A nanobody against a GNAT family acetyltransferase from Oscillospiraceae

Target acetyltransferase: MIREITTADREVFLQLLDEFYHSPAVLHPVPRTYFERTFQEVTSGSPYARAYLLECGGAPAGYAQLSFTYSTEAGGRVIWVEELYVRPQYQGRGLGGAFFRFLEETYAGQAARIRLEVEPDNDGARRLYGRVGFEELPYMQMCRDFPAE

Starting nanobody, numbered sequentially along the chain: QVQLVESGGGMVQPGGSLRLSCAASGFTSKIKGMSWVRRAPGKGPEWVSTIRLDGGDTSYADSVKGRFTISRDNAKNTLYLQMNSLKPEDTALYYCTAVKHYSKLAFYDDDFYWGQGTQVTVSS

Predicted structure:
């Protein structure tokens, strides 16, 4: 089952973020206060971010986090799949695919584009995303951080 | 394909030390990060420590900081966890895990590798 995070999910959501951000897949850990800020953002009716709990047999199996932008190039609202984490014991059960189908069904007629990030040399993930209907955008991402206050 | 095999577990009294090893074999040249994760009886997975292979950056869970040290021997493709001042709470099955790619979408296991685990038991 895939459902939106509520305030009742605080402990499980923070636990899932903690598991993921300490995994070797993430560039670096972040302060726990960032997880708490995210929880407040996604449970406060934010126009910018939304989070989902993935459940398997009633147990928390993972989470997903979206962000929303607007793009003239896309002609509308753009959904970014910012994070999608499935606990190792629940991997291989199609939960990732179920989440992408859920996005298609939920945001049909509301969004113009779904985006995600993948490393250029990650051929396996790129093939997977191609099968789900994603195409490459030929832009490189760049960032500049504001100082932490 | 990467295969990870943990060893070095066993029984030890509180206050004792153990050194876990994780031997990586197969196509290991693109591994970007490795971690130790543990699962205590009746609990879910708990992250212990991570090492980045490009810069040697390390991080630790608060519950083990100052007692455990993660390291890697690049020539041997072996990850280590030196565990000192062991407590009964450290009793768990310890897993080694590795990735070849950084990703915020970790739901597919194609480039995410796990070992089978090595048991650590701390009791008097």

All structures and binding effects described here came from computed models of the complex and were not measured.

The first trial made the substitution T97->L in the binder's CDR3, where threonine rested against P24 in a loop of the target. The change left the predicted stability of the complex about the same. Leucine also met P24, and binder T50 and Y102 picked up contacts with that loop, but the extra hydrocarbon apparently offered little. The starting sequence remained the working design.

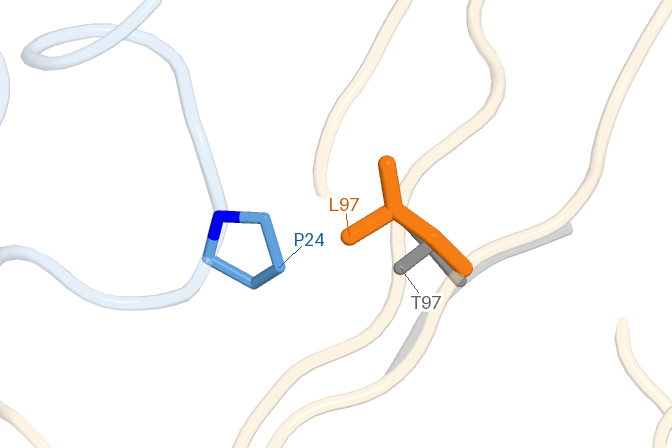
T97->L beside target P24, with the old side chain in gray, the new one in orange and the target in blue. Throughout, dashed lines are the polar contacts of just the one model drawn; only those that persist from model to model count as bonds in the text.

In trial 2, A106->L replaced a CDR3 alanine that touched target F20 and formed backbone hydrogen bonds with the target's strand residues L84 and V86. For binding, the substitution was predicted to be beneficial. Leucine preserved these interactions and also reached target A25 and Y85, suggesting that it filled nonpolar space a methyl group had left empty. It entered the working design.

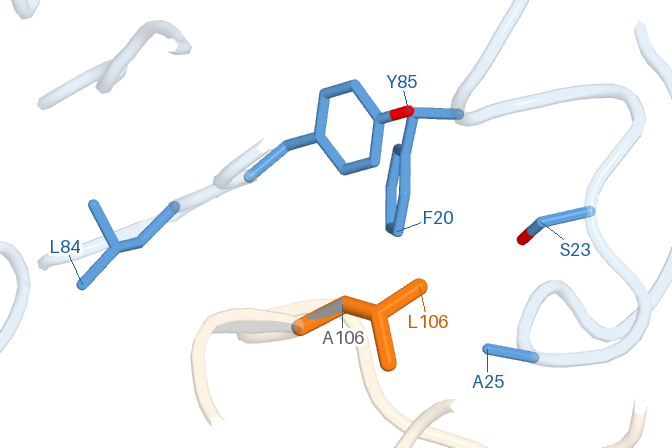
A106->L among target F20, S23, A25, L84 and Y85.

Trial 3 tested H101->Y in CDR3, where histidine hydrogen-bonded to target E119 and lay against D121 and N122. In modelled binding, the variant was essentially unchanged. Tyrosine covered the same residues but bonded to the backbone of D121 instead, so one polar ring seemed able to stand in for another. Histidine was retained.

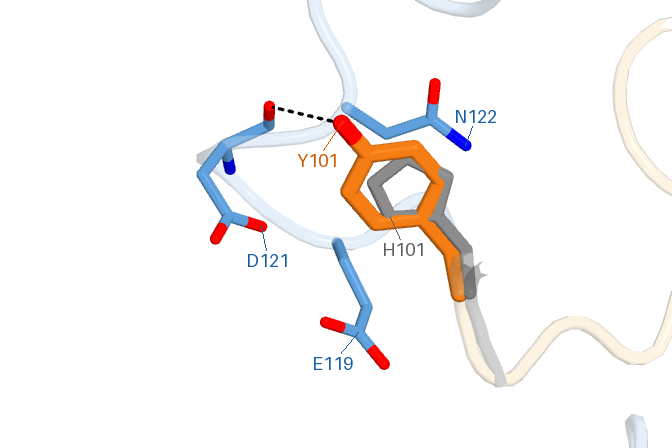
H101->Y beside target E119, D121 and N122.

Trial 4 introduced R52->Y in CDR2, replacing an arginine that donated hydrogen bonds to the target backbone at P24 and V26. The computed complex was about as stable as before. Tyrosine only grazed the target loop from S23 to P29, while binder T50 gained a contact with P24. The arginine's bonds thus appeared dispensable in this setting, but the substitution was not adopted.

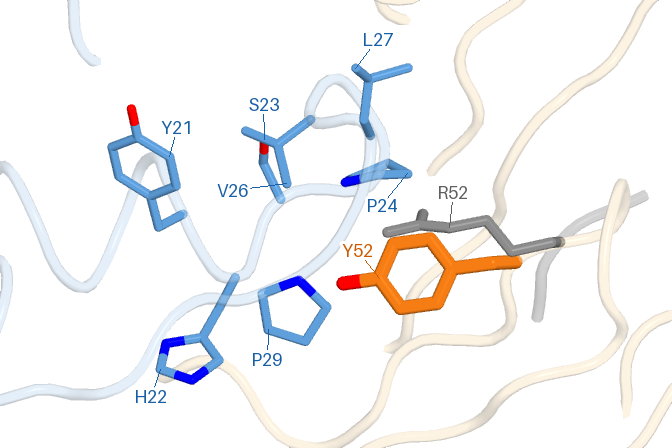
R52->Y along the target segment from Y21 to P29.

In trial 5, F107->L altered a CDR3 phenylalanine seated among the target's strand residues L84 and V86 and helix residues G96, F100, L128 and Y129. The predicted effect on binding was detrimental. Leucine reached only L84 and G96, and was probably too small to span this hydrophobic pocket as the ring had. Phenylalanine stayed.

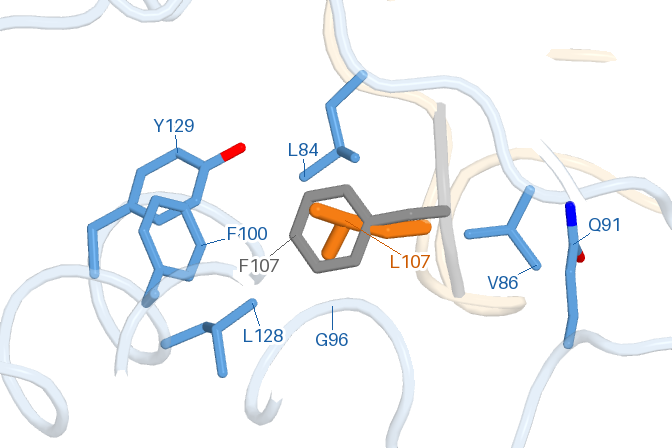
F107->L among target L84, V86, G96, F100, L128 and Y129.

Trial 6 made Y102->V in CDR3. The tyrosine lay against target L27 and E119, and its backbone hydrogen-bonded to E119. Binding was predicted to be impaired, and the variant was set aside. Valine kept the same partners and the backbone bond, so the contacts did not explain the loss, although a broad ring may cover this surface more fully than a short, branched side chain.

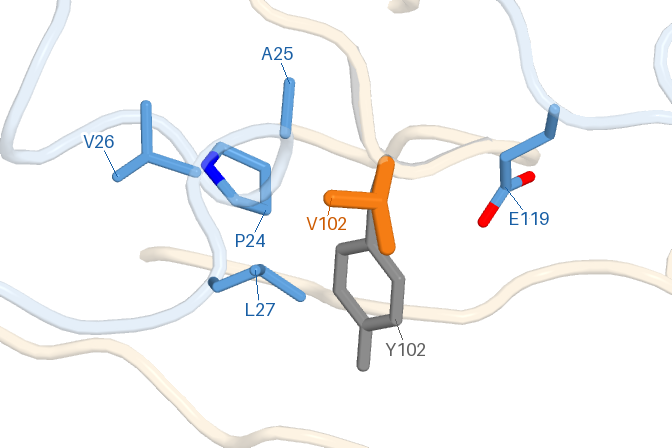
Y102->V near target P24, A25, V26, L27 and E119.

Trial 7 examined V99->Y, at a CDR3 valine in contact with target P24 and A25. The substitution destabilized the modelled complex. Tyrosine still touched those residues, but binder R52 lost its hydrogen bond to the P24 backbone, and binder L106 and P45 parted from target A25 and E19, respectively. The bulky ring may have displaced its surroundings, and it was not kept.

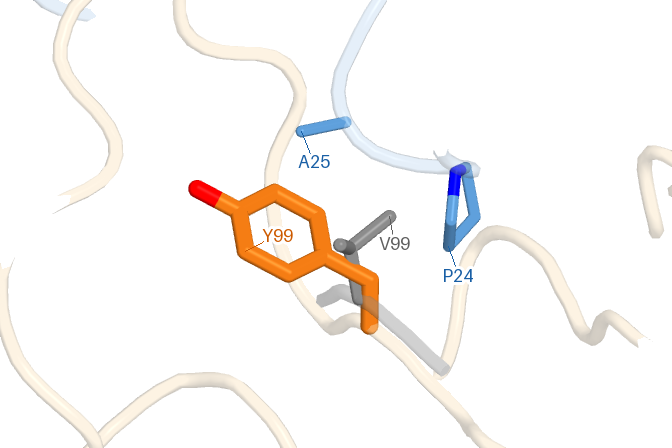
V99->Y beside target P24 and A25.

In trial 8, S103->K changed a CDR3 serine whose backbone hydrogen-bonded to that of target A25. For predicted binding, this was neutral. Lysine made the same bond, while neighbouring contacts were both gained and lost. An interaction carried by the main chain plausibly depends little on the side chain, and the working design kept its serine.

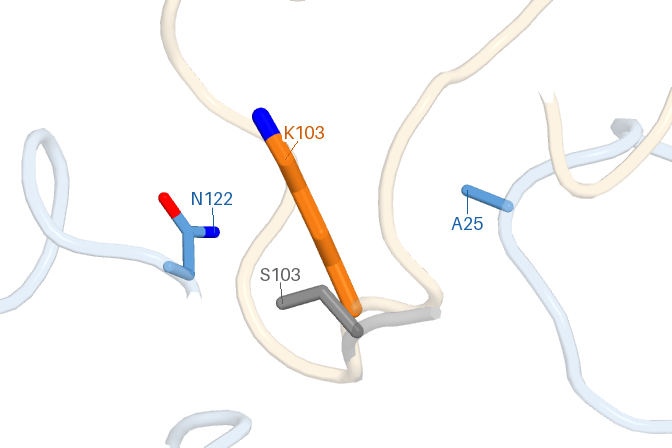
S103->K near target A25 and N122.

Trial 9 tested H101->L, replacing the histidine that bonded to target E119 and touched D121 and N122. In predicted binding, the variant was severely impaired and was discarded. Its placement on the target was too uncertain for new contacts to be read. Since tyrosine had been tolerated, this polar, acidic patch may call for a flat side chain that can donate a hydrogen bond, and leucine has neither property.

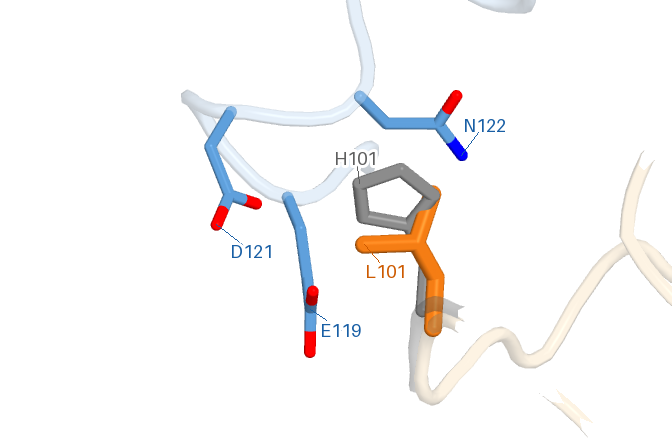
H101->L with target E119, D121 and N122.

Trial 10 made Y108->L in CDR3, where tyrosine leaned on L128 in a target helix. This left the computed stability of the complex much as it was. Leucine merely brushed target Q91 and L128, which suggested that the aromatic ring had contributed little. The working design was not altered.

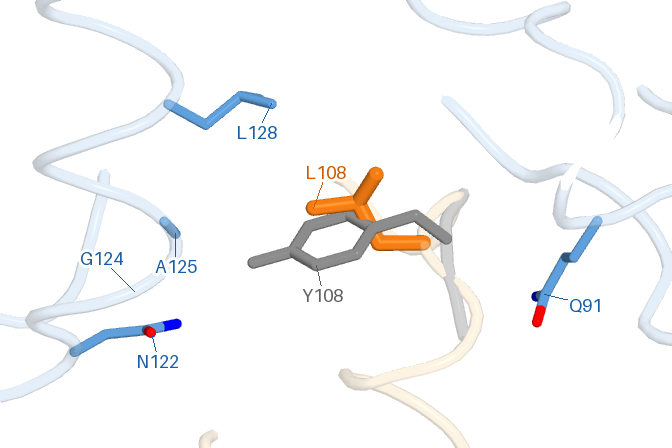
Y108->L near target Q91, N122, G124, A125 and L128.

In trial 11, Y108->R replaced the same tyrosine beside target L128. The modelled effect on binding was beneficial. Arginine extended along the target helix to touch G124 and A125 as well as L128, and binder D109 and T50 gained contacts with target G92 and P24, respectively. The arginine formed no salt bridge, so its advantage may have lain in the reach of a long, flexible side chain. R108 joined L106 in the working design.

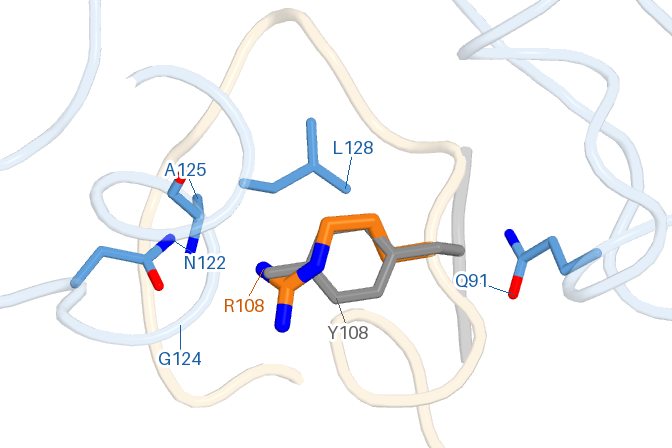
Y108->R near target Q91, N122, G124, A125 and L128.

Trial 12 introduced R52->I. In the working design, this CDR2 arginine now lay against target L27 and hydrogen-bonded to its backbone. Computed binding was greatly impaired. Isoleucine scarcely reached L27, and binder D109 lost contact with target Q91. Sparse contact alone was an incomplete explanation, because tyrosine had also made little contact here at no cost. A short, branched and wholly nonpolar side chain may be a poorer neighbour for the loop's backbone. Arginine stayed.

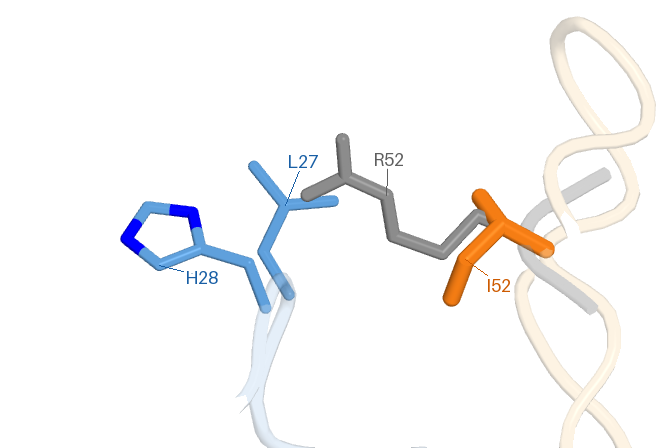
R52->I beside target L27 and H28.

Trial 13 tested F107->T, at the phenylalanine enclosed by target L84, V86, G96, F100, L128 and Y129. The substitution was predicted to destabilize the complex and was not adopted. Threonine lost F100, L128 and Y129, while binder R108 left target G124 and A125 and came near the like-charged target R131. As with leucine, a smaller residue probably underfilled the pocket, and here it also seemed to unsettle its neighbour.

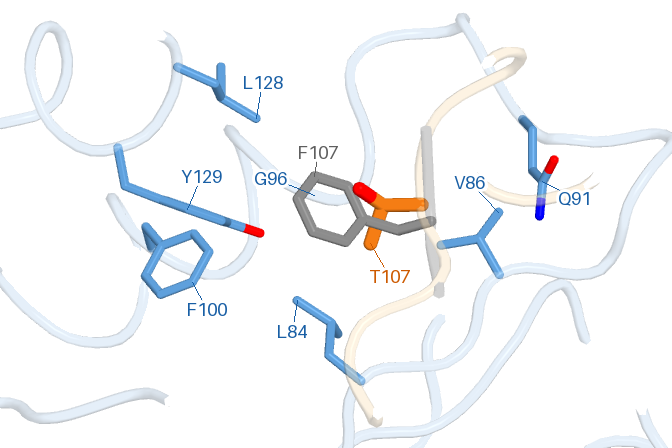
F107->T among target L84, V86, G96, F100, L128 and Y129.

In trial 14, Y102->D replaced the tyrosine that now touched target A25 and L27 and bonded through its backbone to E119. For binding, the prediction was strongly detrimental. Aspartate added hydrogen bonds to target H28 and the L27 backbone, but binder T50 and V99 lost target P24, and binder K104 lost target F20. The new bonds probably could not repay the missing ring and the cost of burying a charge near the acidic E119. Tyrosine was retained.

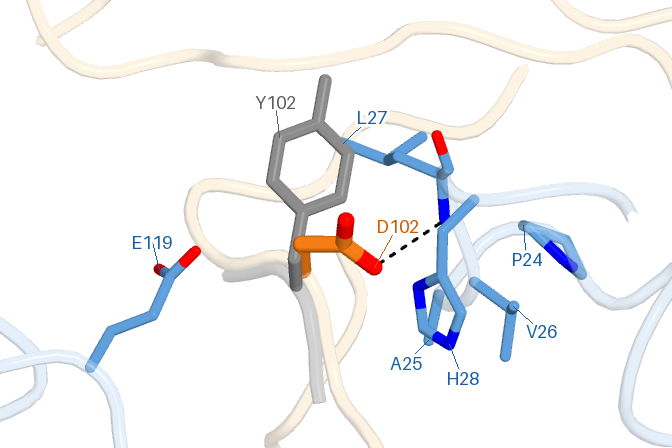
Y102->D near target residues P24 to H28 and E119.

Trial 15 made V99->A, at the valine resting on target P24 and A25. In predicted binding, the variant was improved. Alanine kept those contacts while the surroundings shifted: binder R52 exchanged its bond to the target backbone at L27 for one at Y21 and reached P29, and the backbone of binder D109 bonded to target Q91. Binder K32 lost its salt bridge to target E119. Taken with the tyrosine result, this suggested that a small residue at 99 lets the target loop settle more comfortably. A99 was carried forward.

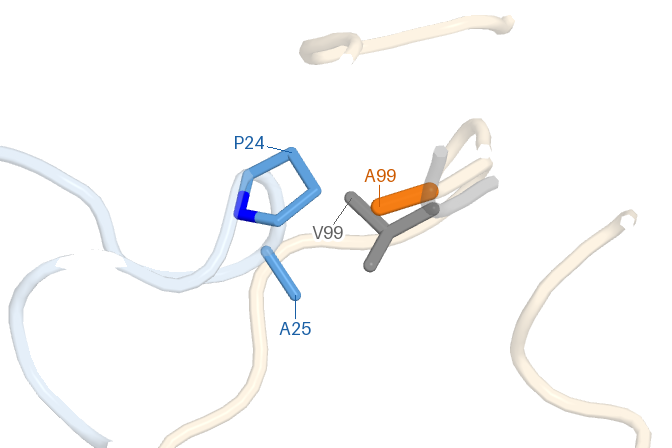
V99->A beside target P24 and A25.

Trial 16 applied R52->Y to a working design that had acquired R108 and A99 since trial 4. The arginine now bonded to the target backbone at Y21, S23 and V26 and touched H28 and P29. The substitution stabilized the predicted complex and was kept. Tyrosine bonded to the Y21 backbone and lay against V26, H28 and P29, while binder G33 gained a backbone bond with target P24 and binder D57 met P29. The intervening changes had apparently created a seat for the ring, showing that a substitution's effect can depend on its background.

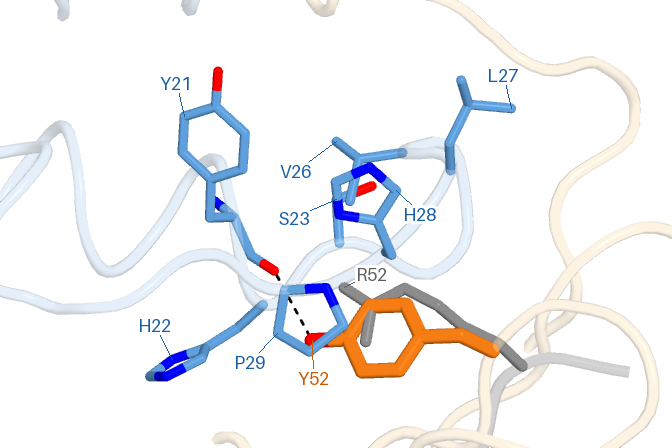
R52->Y among target Y21, S23, V26, H28 and P29.

In trial 17, G33->F replaced the CDR1 glycine whose backbone hydrogen-bonded to that of target P24. The computed effect on binding was severely detrimental. No reliable arrangement of the complex emerged, so contacts could not show why. Having no side chain probably lets glycine approach the target loop closely, in a way that a phenyl ring would obstruct. Glycine stayed.

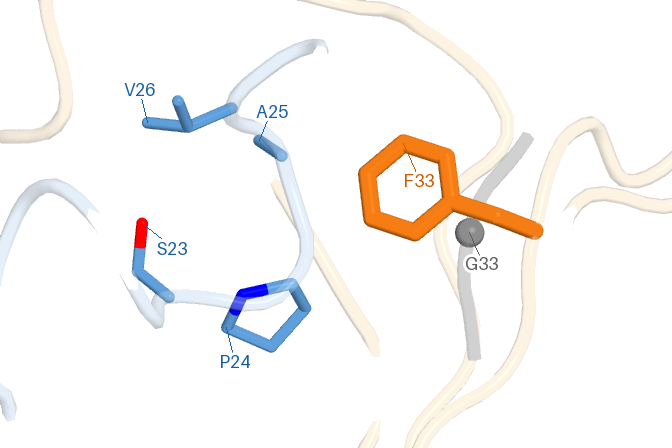
G33->F with target S23, P24, A25 and V26.

Trial 18 tested L106->P, at the leucine that touched target F20 and paired through its backbone with L84 and V86. Modelled binding was greatly impaired, and leucine was retained. Proline kept the F20 contact and the V86 bond but lost the bond to L84, and binder L105 and D109 lost their links to target Y129 and Q91, respectively. Proline has no amide hydrogen to donate and restricts the main chain, which likely disrupted pairing with the target strand.

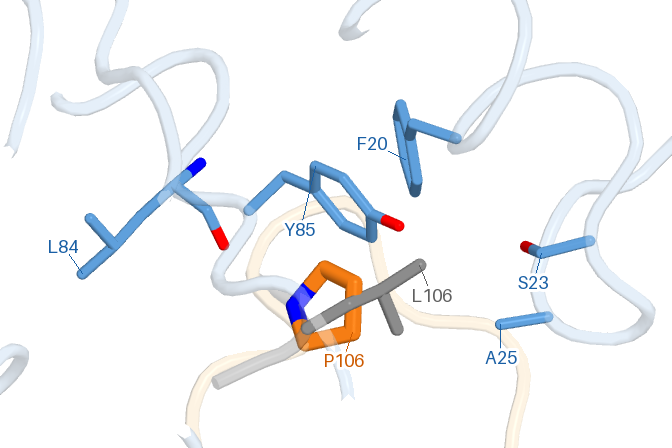
L106->P among target F20, S23, A25, L84 and Y85.

The best design overall was that of trial 16, carrying R52->Y/V99->A/A106->L/Y108->R. It was predicted to bind far better than the starting nanobody, and its interface was modelled with confidence.

Final nanobody: QVQLVESGGGMVQPGGSLRLSCAASGFTSKIKGMSWVRRAPGKGPEWVSTIYLDGGDTSYADSVKGRFTISRDNAKNTLYLQMNSLKPEDTALYYCTAAKHYSKLLFRDDDFYWGQGTQVTVSS

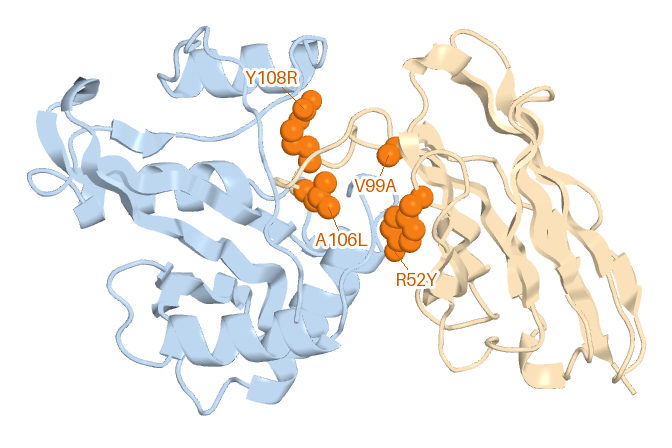
The final complex, with the target in pale blue, the binder in pale orange and the side chains of R52->Y/V99->A/A106->L/Y108->R as orange spheres.

Against this target, the predictions favored a CDR3 that pairs its backbone with target L84 and V86 through binder positions 104 and 106. Within that segment, they favored leucine at 106 against target F20 and a large aromatic residue at 107 in the hydrophobic pocket. Binder K104 formed salt bridges with target E82 and E117, and binder L105 added nonpolar packing, though neither was varied. Nearby, the preferred binder residues were a hydrogen-bonding ring at 101 facing target E119 and D121, tyrosine at 102 against target L27, and arginine at 108 beside target L128. Around the target loop from P24 to P29, the models favored small residues at binder positions 33 and 99 and, once A99 and R108 were present, tyrosine at 52. The binder changes they disfavored were bulk at 33 or 99, branched aliphatic residues at 52 or 101, smaller side chains at 102 or 107, and proline at 106.